Designing a minibinder against carboxymuconolactone decarboxylase

The target is carboxymuconolactone decarboxylase from Sphingomonadaceae.

Target sequence: MTDTIEGRRNLGFALMGEMMGQQFADGARAKYEAGGFAADLVDIGARNAFAEAWGRPGLDRRSRSLFTLGILFTLGFARETKYHVNIALENGLTQTEIEELIYQALVYAGYPAASQGATAIEEVFRERGLIK

Starting binder: MLAYIFGDENDDGAKAMSSLLAIKKEMEEQGFSDERIERVLNVLSLPDIDPKIEGMKEFREEVHKLLLSGSVSHAALIALVEEKLDEARRASQ

Every structure and binding outcome here is computed rather than measured.

Is I5F+G13A+S18A predicted to compromise binding relative to the starting design? Yes, it compromises it. In the binder's opening loop, F5 trades isoleucine's contact with target A28 for M16, L41 and G45. On the first helix, A13 stays peripheral, while A18 lacks the hydroxyl that bonded to target N86 and E127. Losing those hydrogen bonds may outweigh the new packing.

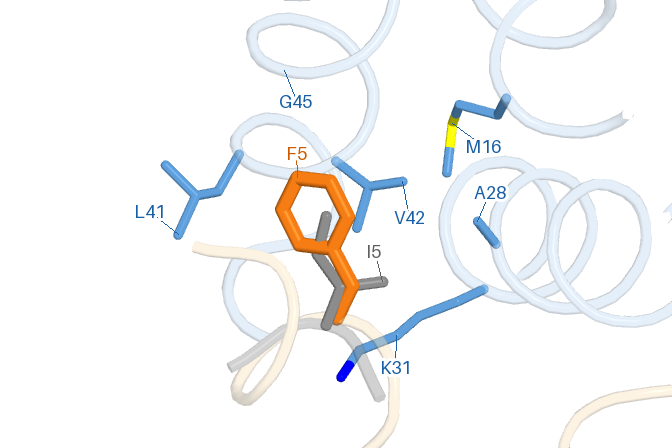
I5F near target M16, A28, L41 and V42, with the old side chain gray, the new one orange and target residues blue. Dashes in these pictures mark polar contacts in a single prediction; the text counts only contacts that most of the models share.

Would you expect E38Q+L41I to destabilise the complex? Yes, it is likely destabilised. Both swaps lie on the binder's second helix, where Q38 only grazes the target and I41 still rests against target Q23. Binder N42 loses its hydrogen bond to Q23, however, so the cost may be indirect.

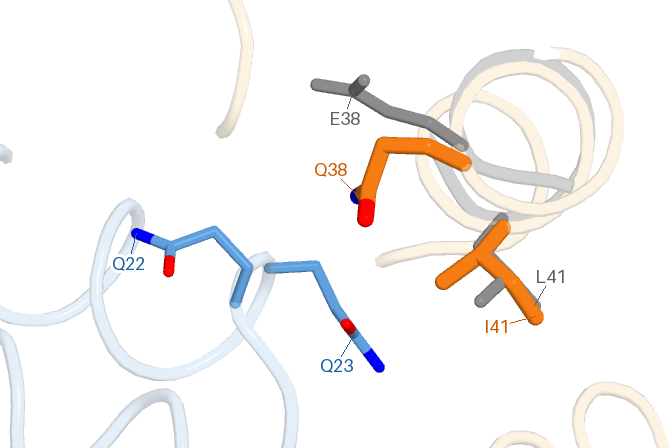
E38Q+L41I beside target Q22 and Q23.

Would L2R+I5F+L41D strengthen the modelled grip? No, it weakens it greatly, leaving no reliable binding arrangement. Binder L2 normally nestles among target M20, F50, E80, Y83 and H84. Arginine probably suits this largely hydrophobic pocket poorly, though the other swaps may contribute.

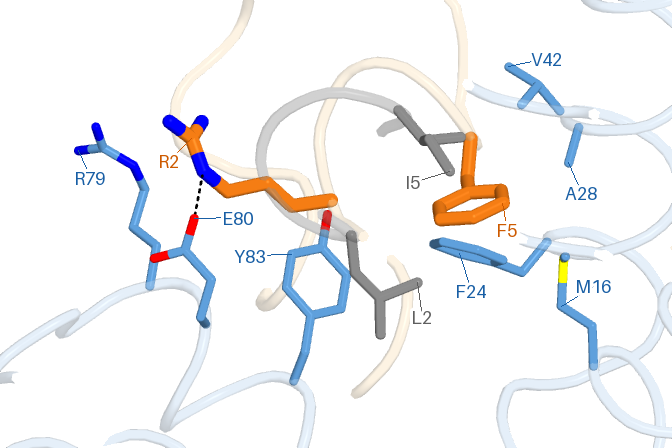
L2R and I5F among target F24, V42, E80 and Y83.

For predicted binding, is L2S+D11F an upgrade or a downgrade? A large downgrade, with no dependable placement on the target. Serine is probably too small and polar for leucine's pocket, and phenylalanine cannot keep the salt bridge from binder D11, in the same loop, to target R79.

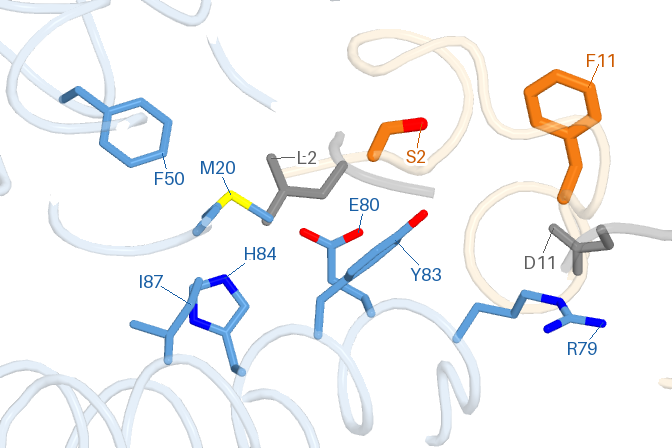
L2S+D11F with target M20, F50, R79 and Y83.

Is A3G+A16L+L41H expected to hold on as well as the starting design? No, far less well, and its position becomes uncertain. Binder A3 lies against target R79 and bonds through its backbone to E80, an anchor that flexible glycine may loosen. The other swaps enlarge a residue skimming target F24 and put a polar ring where leucine met Q23.

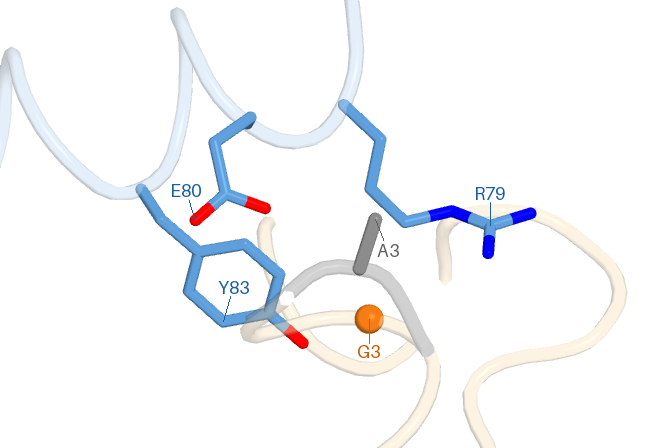
A3G beside target R79, E80 and Y83.

Is G7N+A22H a stronger predicted binder than the starting design? No, much weaker, with no convincing complex. Binder G7 has no lasting target contact but may let the loop bend, while histidine could crowd the spot where binder A22 meets target R128.

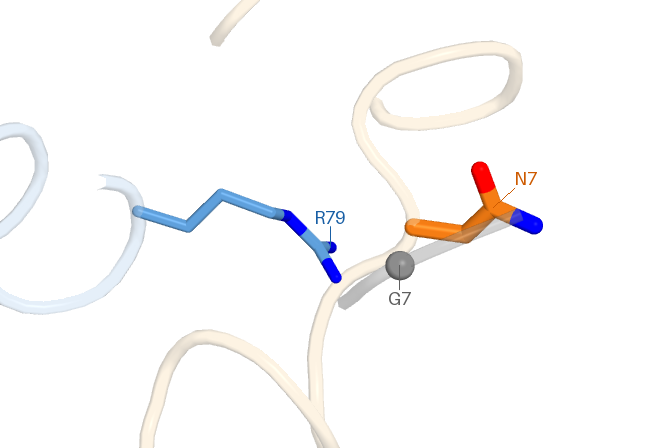
G7N near target R79.

Does F6D+S45T+K52Y compromise modelled binding? Yes, severely, and no trustworthy arrangement emerges. Binder F6 sits among target M20, F24, A28 and Y83, so aspartate would put a charge into a greasy patch. That seems likelier to matter than the swaps at binder S45, beside target Q23, or K52, which only brushes D26.

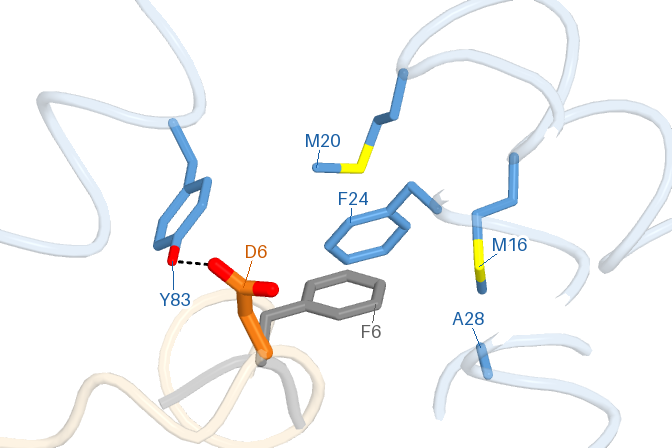
F6D among target M16, M20, F24, A28 and Y83.

Would you expect D8G+A14V+K24R to destabilise the complex? No, it is likely stabilised, and this mutant becomes the best design so far, carrying all three swaps forward. Binder D8 had no lasting contact, but G8 and nearby N10 now form backbone hydrogen bonds to target R79, perhaps because glycine lets the loop turn closer. V14 keeps alanine's contacts with target K82 and Y83 while offering more hydrophobic surface. Binder R24 stays off the interface, and E38 gains a hydrogen bond to target Q23. The credit cannot be divided among the swaps.

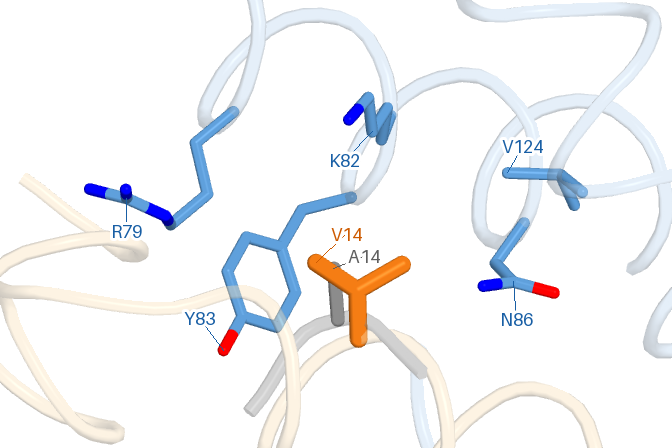
A14V near target K82, Y83 and N86.

Would Y4M+G8W+S18W strengthen the predicted grip over the best design so far? No, it weakens it sharply, leaving the binder without a reliable placement. Methionine replaces the ring lying against target A38 and L41. The tryptophans may be too bulky where binder G8 approaches target R79 and S18 bonds to N86.

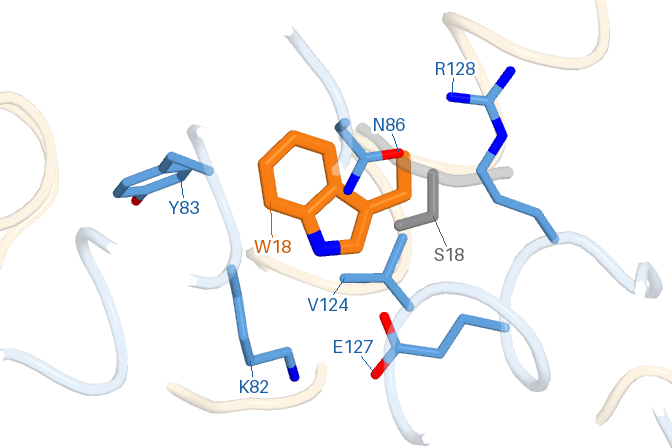
S18W near target N86, E127 and R128.

In the model, is L2A+K15H an upgrade or a downgrade? A downgrade. Binder A2 retains the backbone bond to target E80 and touches Y83, but no longer reaches M20, F50 or H84. Binder G8 also loses its bond to target R79. H15 still meets target E127, so the underfilled pocket is the likelier cause.

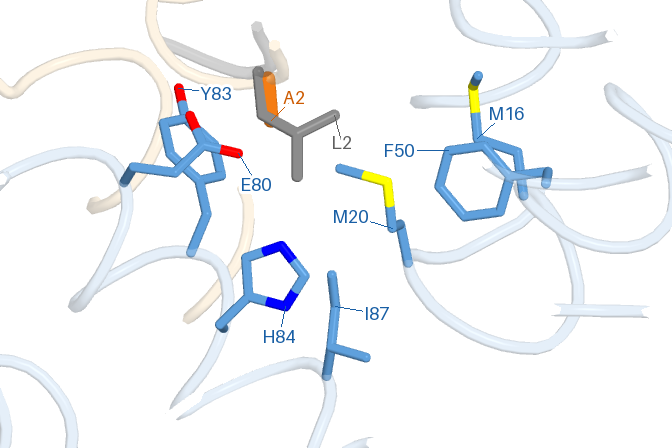
L2A among target M20, F50, E80, Y83 and H84.

Is E9I+L46V predicted to hold on as well as the best design so far? No, it holds on less well. Binder E9 only grazed target R79, and neither new loop residue makes a lasting contact. Yet binder G8 and N10 lose their bonds to R79, and D11 loses a salt bridge to target K82. A hydrophobic residue at position 9 may reshape the loop.

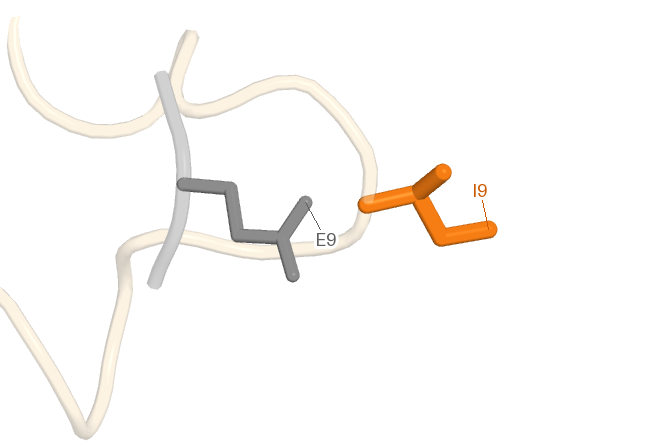
E9I, with the old binder laid onto the new pose and no target residue close enough to draw.

Is M1H+G8P+S45D a stronger predicted binder than the best design so far? No, weaker. Binder H1 keeps the backbone bond to target E80 but gives up methionine's packing against G45, A49 and F50. That is the likeliest cost, since P8 still bonds to target R79 and D45 still meets Q23.

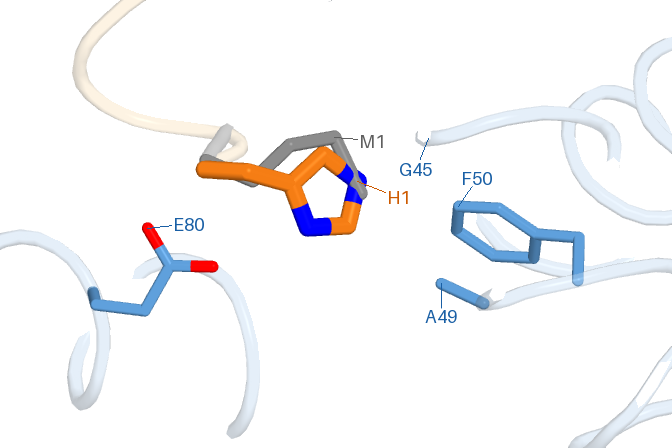
M1H beside target G45, A49, F50 and E80.

Is M1V+S18Q predicted to compromise binding? Yes, badly. Binder V1 also loses methionine's packing, suggesting that the site needs a long, flexible hydrophobic chain. Q18 bonds to target N86 and E127, but binder L21 loses contact with target N86 and R128, and A22 with R128. The longer glutamine may prop the helix away.

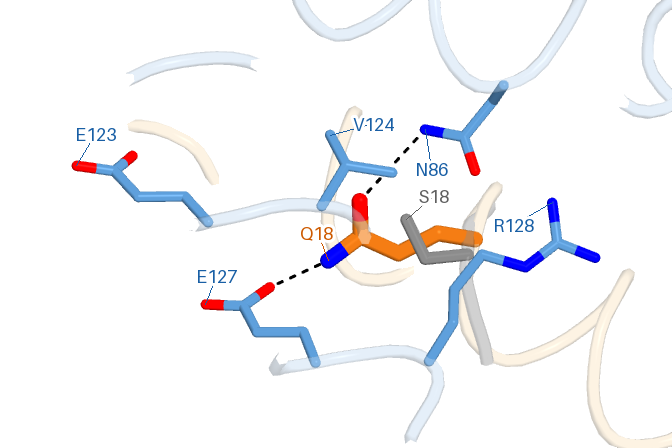
S18Q near target N86, E127 and R128.

Would you expect E9D+K15R to destabilise the complex? No, stability likely stays about the same, and the swaps are not kept. Binder D9 adds a backbone hydrogen bond to target R79, and R15 adds a salt bridge to E127. Both swaps preserve charge, and the new contacts bring no clear gain.

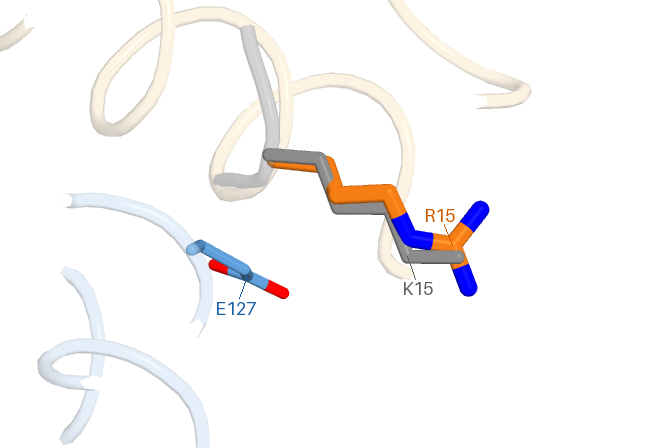
K15R beside target E127.

Would L2I+Y4M+R24Y strengthen the modelled grip? No, it weakens it drastically, and no credible complex forms. Isoleucine branches nearer the backbone than leucine and may fit the pocket at target F50 and Y83 poorly. The binder also loses its Y4 ring and changes position 24, away from the interface, so the cause is unresolved.

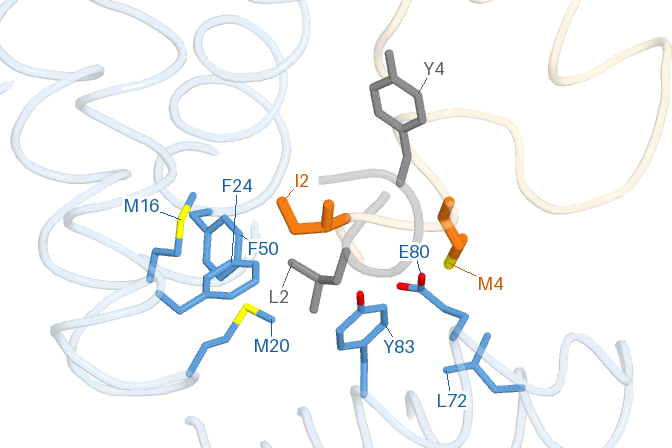
L2I+Y4M with target M20, F50, E80 and Y83.

For predicted binding, is F6L+D11E+M17K an upgrade or a downgrade? A steep downgrade, with the binder's position left uncertain. Binder F6 and M17 both cover target M20, F24 and Y83, and shrinking one while charging the other probably spoils that cluster. E11 keeps its charge but changes the reach toward target R79 and K82.

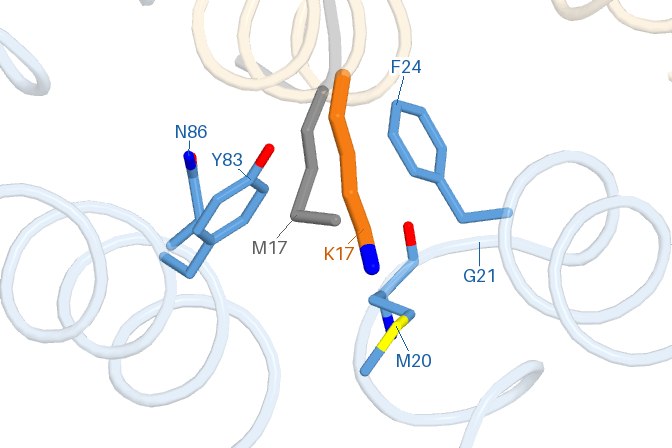
M17K laid onto the earlier design's pose, near target M20, F24, Y83 and N86.

Is F6I+E9L expected to hold on as well as the best design so far? No, far less well. Binder I6 touches target F24 and Y83 but misses M20 and A28, which phenylalanine reached. L9 makes no lasting contact, and as with I9, the links from binder G8 to target R79 and D11 to K82 disappear. Both swaps may contribute.

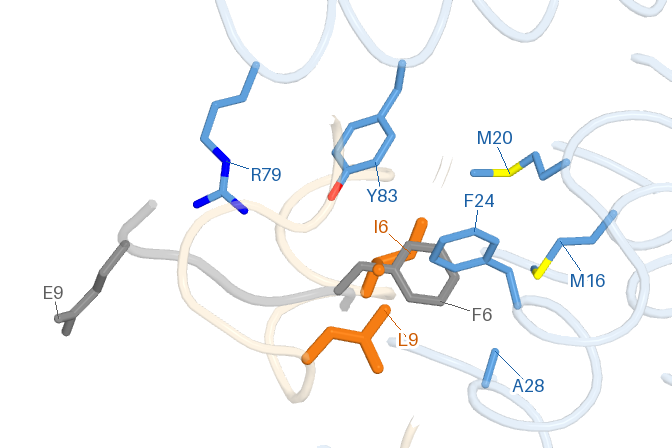
F6I+E9L with target M20, F24, A28, R79 and Y83.

Is A3S+L46D a stronger predicted binder than the best design so far? Yes, stronger, and both swaps are kept. Binder S3 preserves alanine's contact with target R79 and backbone bond to E80, while its hydroxyl adds hydrogen bonds to E80's side chain and backbone. Position 46 stays clear of the target, so serine is the likelier source of the gain, though it is not tested alone.

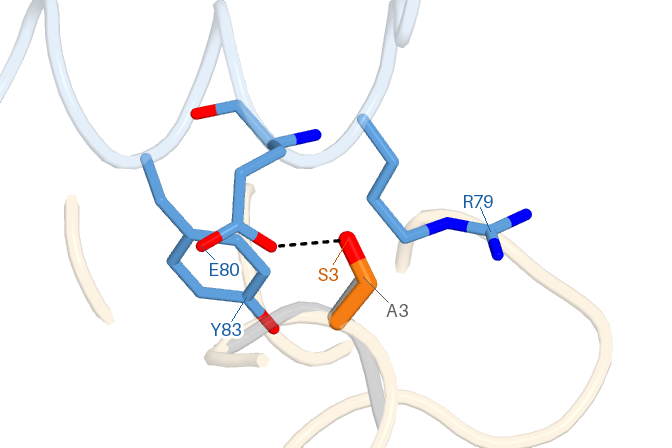
A3S beside target R79, E80 and Y83.

This mutant is the best design overall, combining A3S+D8G+A14V+K24R+L46D, and is predicted to bind better than the starting design.

Final binder: MLSYIFGGENDDGVKAMSSLLAIRKEMEEQGFSDERIERVLNVLSDPDIDPKIEGMKEFREEVHKLLLSGSVSHAALIALVEEKLDEARRASQ

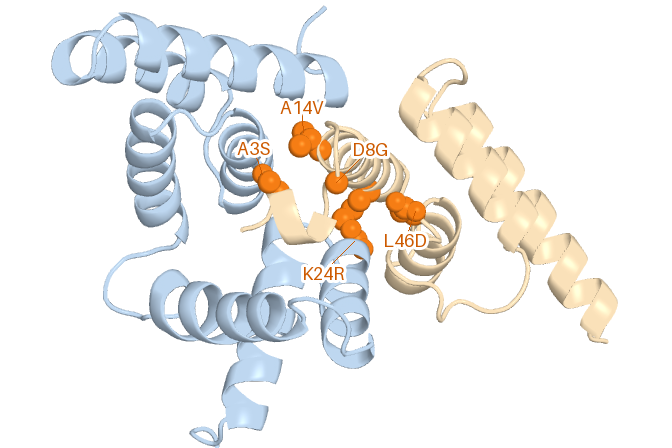
The final complex, with the target pale blue, the binder pale orange and side chains that differ from the start as orange spheres.

The predictions favor a binder whose first three residues bond through their backbone to target E80, with serine at position 3 adding a hydroxyl. Around that anchor they favor methionine at binder position 1 against target G45 and F50, leucine at 2 in the pocket by M20, F50 and Y83, tyrosine at 4 against A38 and L41, and phenylalanine at 6 and methionine at 17 over M20, F24 and Y83.

Beside target R79 and K82, they favor glycine at binder position 8, an acidic residue at 9 and aspartate at 11. Along the first helix, they favor valine at 14 against target Y83 and a small polar serine at 18 by N86 and E127, while the second helix offers hydrogen bonds to target Q23. They argue against shrinking or charging the hydrophobic anchors, placing a greasy residue at 9, or adding bulk at 18, although these lessons all come from swaps made in combination.